Scientist: The target is a HigA2-like helix-turn-helix domain-containing protein from Pseudomonadota.

Target sequence: MIEIEEGSKNVYADLGMADAGDMILKAQLVTKIGELIERRKWSKPQVADALDIPQSELSHILCGHFRSMSKAKMLDYLTKLEET

Starting binder: SEARRRRRTAARFIIVRLNGIANDVKRFLERMAREGSDAEREEARVLRVQILDILQYMDEIADRFPEEFREELDEARAQFSRLLRALEALERQ

The predicted pose of the binder on its target:
């Protein structure tokens, strides 16, 4: 189970975005993915392999290009990484 | 026209909010540099990801942003880029 912290700053709400709640959850999920990768000292090729995605897609997610990505897919990635 | 006025009002609104966010992040970073708790360090990591997304957002709207506010948008983008670097430096501790 992925823990989502309450009370985090929400710049999307500050910008007045209608989907600010959804956006902060996505940002939190991407953060947890990045933290796991860093903590385990995995290389990008290793992570891309484990997730069965191109390295370029992984790089996009970690560089802030995750807005169109579903939360379900992010949770799937996090689950896959936690299982290794 | 009415549509043009709405675009200008929306653009001004975005700029004001971006500058406010940048100031809030600066104050947060100053506090964290002195006495960062574990909770604040986690907040900083989530904030870094949010700033990355906001930089992309600014790039996406740039082509259609009213030209009279383009300089202000560019300035905001530069400011967020500097804040991102500051957050990244903090993470290397």
């Amino acid at each position: 189970m992925i823990e989502i912290e309450e009370g985090s700053k929400n710049v999307y709400a500050d910008l007045g975005m209608a989907d600010a709640g959804d956006m902060i959850l996505k940002a939190q999920l991407v953060t947890k993915i990045g933290e796991l990768i860093e903590r385990r000292k995995w290389s990008k090729p290793q992570v891309a392999d484990a997730l069965d995605i191109p390295q370029s897609e992984l790089s996009h997610i970690l560089c802030g290009h995750f807005r169109s990505m579903s939360k379900a897919k992010m949770l799937d990635y996090l689950t896959k990484l936690e299982e290794t | 026209s009415e549509a043009r006025r709405r675009r200008r009002t929306a653009a001004r609104f975005i700029i004001v909010r971006l500058n406010g966010i940048a100031n809030d992040v600066k104050r947060f970073l100053e506090r964290m540099a002195r006495e960062g708790s574990d909770a604040e360090r986690e907040e900083a990591r989530v904030l870094r990801v949010q700033i990355l997304d906001i930089l992309q957002y600014m790039d996406e709207i740039a082509d259609r942003f009213p030209e009279e506010f383009r300089e202000e948008l560019d300035e905001a983008r530069a400011q967020f880029s500097r804040l991102l670097r500051a957050l990244e430096a903090l993470e290397r501790q």

Colleague: Every structure and outcome here comes from prediction, not laboratory measurement.

Scientist: With the starting binder as our template, would you expect L47N to loosen its hold?

Colleague: Yes, the predicted hold is far looser. L47, in the binder's second helix, only grazes target V11, yet the asparagine variant has no reliable placement on the target. Perhaps leucine supports the binder's own hydrophobic core, which a polar amide would do poorly.

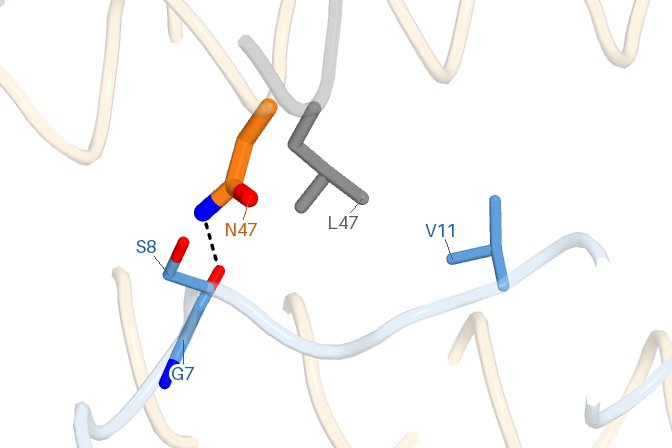
L47N near target G7, S8 and V11, with the old side chain gray, the new one orange and target residues blue. Here and below, any dashes link polar atoms that lie close in one sampled model; only those that persist from model to model count as bonds in the text.

Scientist: Could R17H+L18F give a tighter hold?

Colleague: No, a much looser one is predicted. In the binder's first helix, R17 hydrogen-bonds to the backbone of target D14 and rests against target L15. Histidine hardly reaches either, while F18 keeps leucine's contact with L15. The lost bond is a plausible cause, but the substitutions come together.

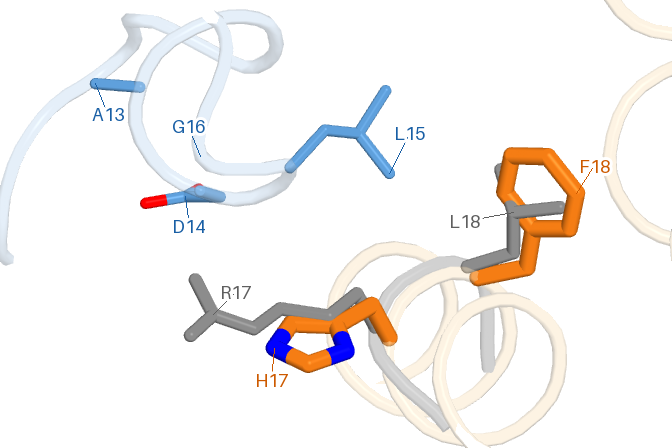
R17H+L18F beside target D14 and L15.

Scientist: Does R45A gain or lose affinity?

Colleague: It loses predicted affinity. R45, in the second helix, lies against target E35 and forms a salt bridge with it. Alanine, short and uncharged, only skims target T31 and E35, so the missing bridge probably matters.

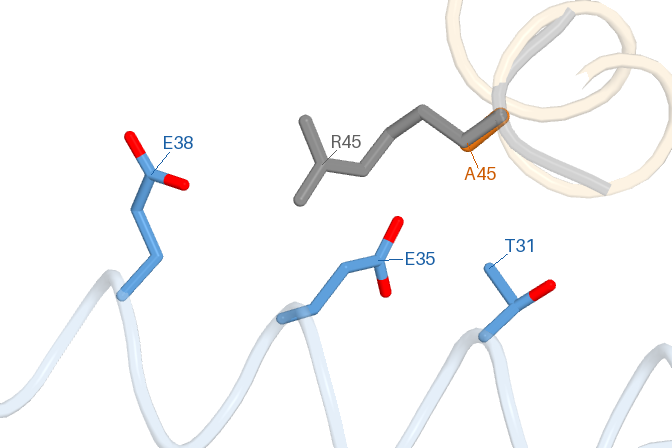
R45A with target T31, E35 and E38.

Scientist: Tell me whether R45I+Q50T improves affinity.

Colleague: No, predicted affinity drops sharply. Isoleucine meets target T31 but gives up the E35 bridge. Binder Q50 hydrogen-bonds to the backbone of target K9 and V11; the shorter threonine stays against target V11 and Y12 but loses those bonds and its contact with target I24. Binder V49 and L52 also shed contacts, so the damage looks widespread.

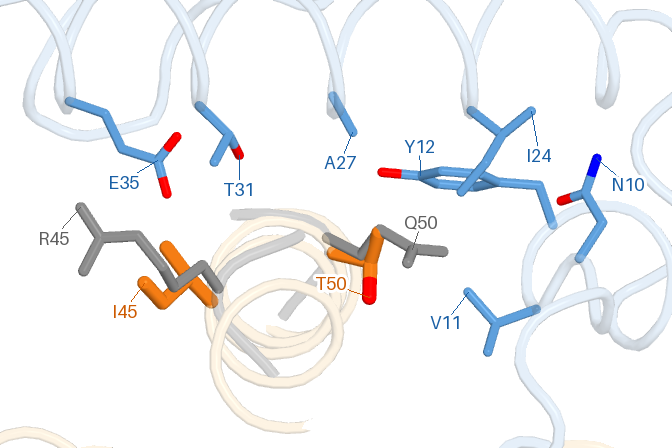
R45I+Q50T with target V11, Y12, I24, T31 and E35.

Scientist: If the template acquires R17Y+V46H, which way does binding move?

Colleague: Steeply downward, the prediction says. The substitutions replace the arginine bonded to target D14 and a second-helix valine nestled against target Q28 and T31. Bulky rings may fit poorly, but with no trustworthy arrangement of the complex, the new contacts are unknown.

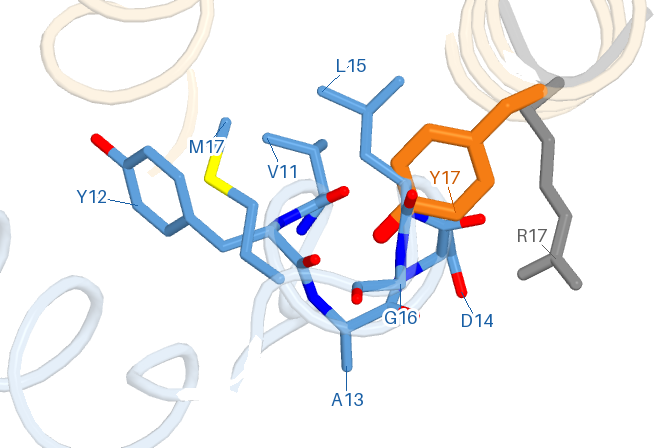
R17Y near target D14 and L15, with the variant laid onto the earlier design's pose.

Scientist: Would you expect R17F+E42Y to loosen the hold?

Colleague: Yes, greatly, in the prediction. Removing binder E42's negative charge from beside target E35 might seem helpful, but phenylalanine's side chain cannot supply R17's hydrogen bond. Again the binder's placement is uncertain, and neither substitution can be singled out.

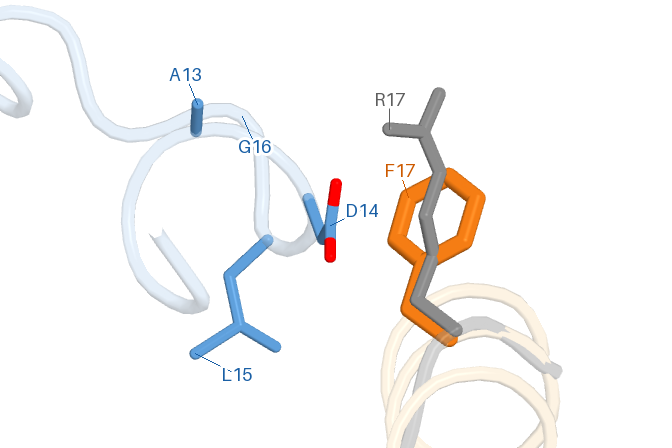
R17F beside target D14 and L15.

Scientist: Could R45S tighten the hold?

Colleague: No, the predicted hold is looser. Serine hydrogen-bonds to target E35 but lacks arginine's salt bridge and packing. Taken with alanine, this suggests that the site wants length and positive charge.

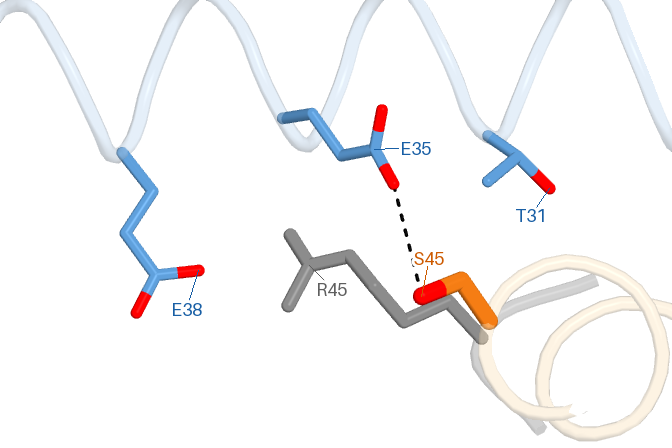
R45S with target T31, E35 and E38.

Scientist: Does D24S+L52A gain or lose affinity?

Colleague: It gains predicted affinity and becomes the template. In the first helix, serine removes a negative charge near target D14 and brushes target G7 and S8. In the second, leucine's contact with target C63 gives way to alanine's light touch on C63 and G64. Less repulsion or less crowding could be responsible.

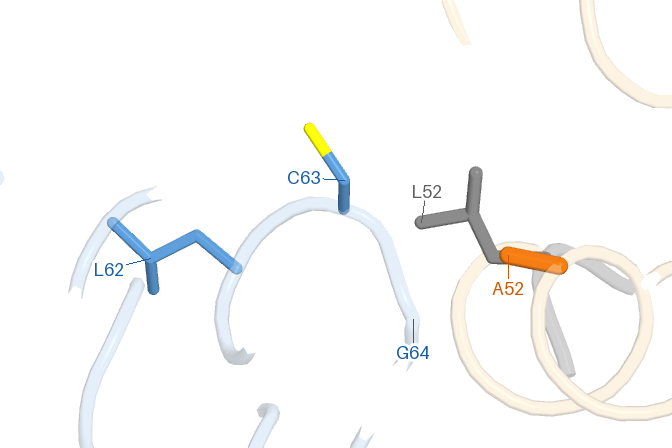
L52A near target L62, C63 and G64.

Scientist: Does Q56V improve on that?

Colleague: Yes, predicted affinity improves, and V56 joins the template. Glutamine hydrogen-bonds to H65 in a target loop, whereas valine sits against both G64 and H65. A compact nonpolar fit seems worth more here than that bond.

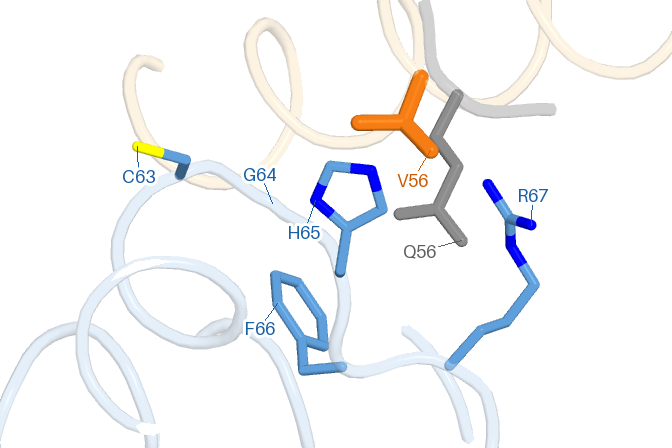
Q56V beside the target stretch from C63 to R67.

Scientist: Suppose the template acquires I51A+A52V. Where does binding go?

Colleague: Far downward, by prediction. Binder position 51 loses its faint contact with target V11, while V52 skims target C63 and G64 much as alanine does. Those contacts hardly explain the drop. Trimming isoleucine might weaken the binder's core, or branched valine might suit the helix less well.

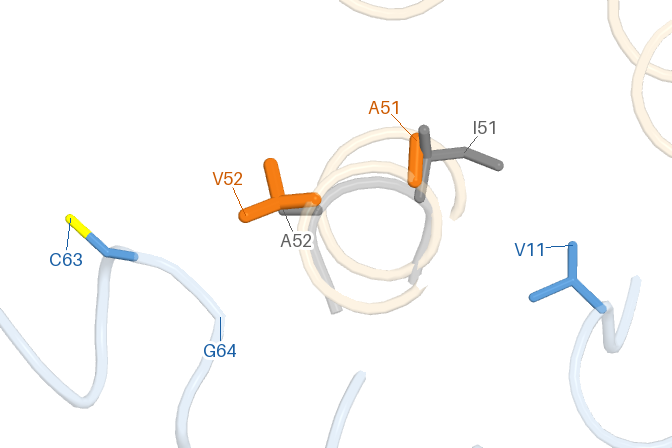
I51A+A52V with target V11, C63 and G64.

Scientist: Would you expect R4E to loosen the hold?

Colleague: No, the predicted hold is about the same, and the template stands. Neither residue, early in the binder's first helix, keeps any lasting contact with the target, which probably explains why reversing the charge is tolerated.

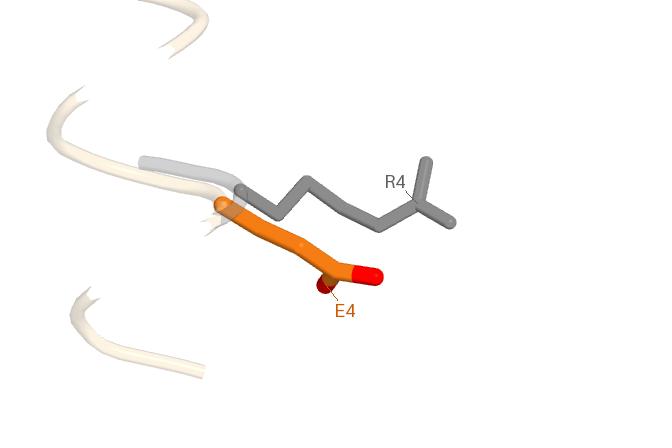
R4E, with no target residue close enough to be drawn.

Scientist: Could S24D give a tighter hold?

Colleague: No, the predicted hold stays similar, so serine remains. Aspartate replaces light contacts with target E6 and S8 and restores the negative charge near target D14, at no evident cost. That suggests L52A supplies most of the earlier pair's gain.

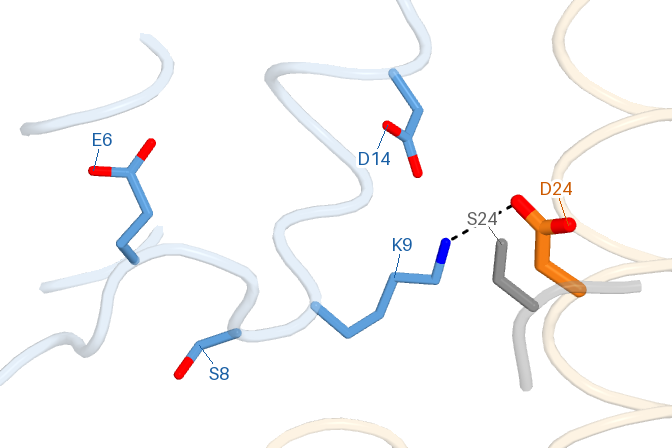
S24D with target E6, S8, K9 and D14.

Scientist: Does D53E gain or lose affinity?

Colleague: It gains predicted affinity and enters the template. Glutamate, in the second helix, keeps the hydrogen bond to target Y12, the contact with F66 and the salt bridge with R67, though a backbone hydrogen bond to R67 goes. It also lies against target M23, G64 and R67, so the extra methylene appears to fill the site better. Elsewhere, binder E60 loses its bridge to R67, and binder R31 gains one to target E5.

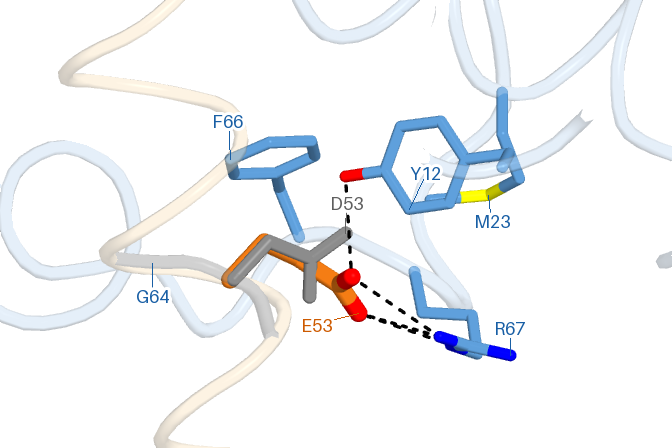
D53E among target Y12, M23, G64, F66 and R67.

Scientist: Tell me whether V46L+I54T improves affinity.

Colleague: No, predicted affinity is steady, and neither is kept. Leucine trades valine's contact with target T31 for I24, A27 and Q28, while threonine withdraws from isoleucine's close fit with target V11, Y12 and L15. A gain may offset a loss, or both may matter little.

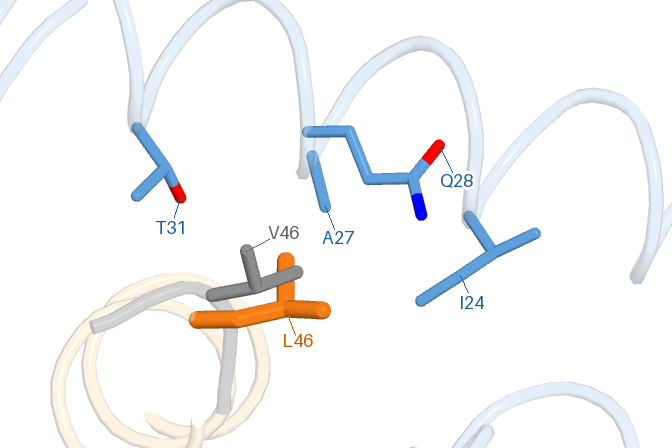
V46L with target I24, A27, Q28 and T31.

Scientist: If the template acquires E42R+Y57F, which way does binding move?

Colleague: Probably nowhere: the prediction is flat, and the template stays. R42 removes the like charge near target E35 but scarcely reaches it. F57 meets target M17 and R67 just as tyrosine does, so the hydroxyl looks dispensable. Binder R31's bridge to target E5 vanishes, as in the previous round, without apparent harm.

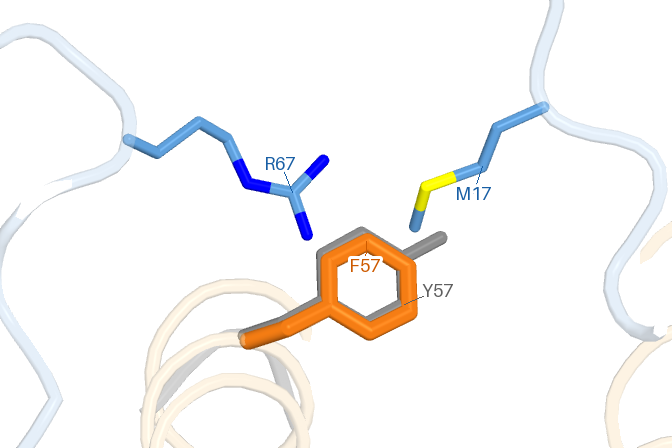
Y57F beside target M17 and R67.

Scientist: Would you expect R17L+V56S to loosen the hold?

Colleague: Yes, the predicted hold is far looser. Leucine still meets target L15 but loses the bond to D14. Serine hydrogen-bonds to target G64's backbone and stays against H65, though with less nonpolar surface than valine. Either substitution could be responsible, and neither is kept.

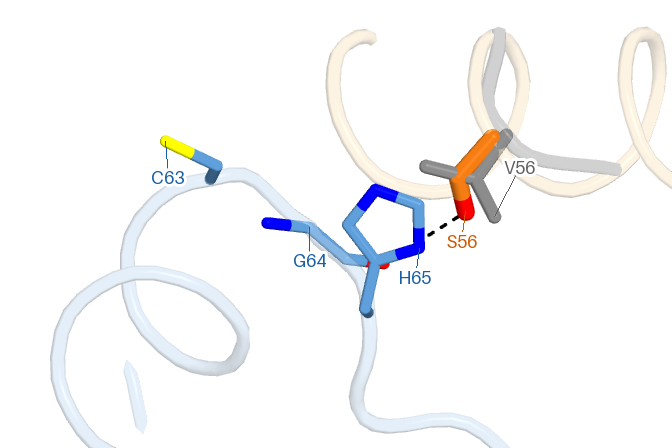
V56S near target C63, G64 and H65.

Scientist: Which design comes out best overall?

Colleague: The one carrying D24S+L52A+D53E+Q56V, with a confidently modelled interface and far better predicted binding than the start.

Final binder: SEARRRRRTAARFIIVRLNGIANSVKRFLERMAREGSDAEREEARVLRVQIAEILVYMDEIADRFPEEFREELDEARAQFSRLLRALEALERQ

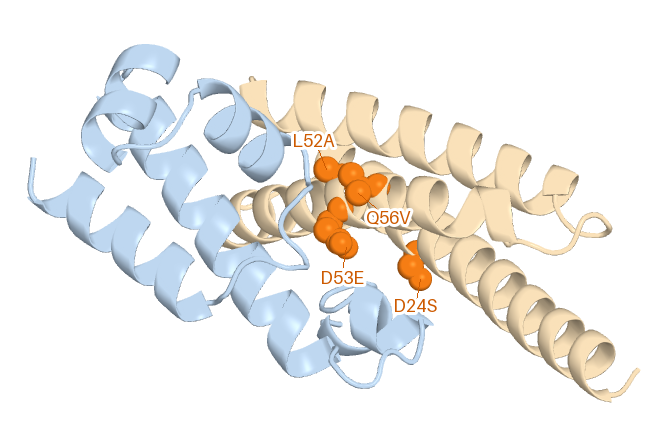
The final complex, with the target pale blue, the binder pale orange and side chains that differ from the start as orange spheres.

Scientist: What does this target want from a binder?

Colleague: The predictions favor arginine at binder position 45 for target E35, glutamate at 53 for target Y12 and R67, and compact nonpolar residues, A52 and V56, beside target C63 to H65. They also favor keeping L47 and, on evidence from paired substitutions only, I51 and the backbone-bonding R17 and Q50.

Binder L18, I21 and I54 cover the target's nonpolar patch around V11 and L15, V49 meets target A27, V30, T31 and F66, and an aromatic ring at 57 meets target M17, though none of these is tested alone. Binder positions 4 and 24 look tolerant. Avoid shortening R45 or putting asparagine at 47, and be wary of replacing R17: every variant that does so is predicted to bind far worse.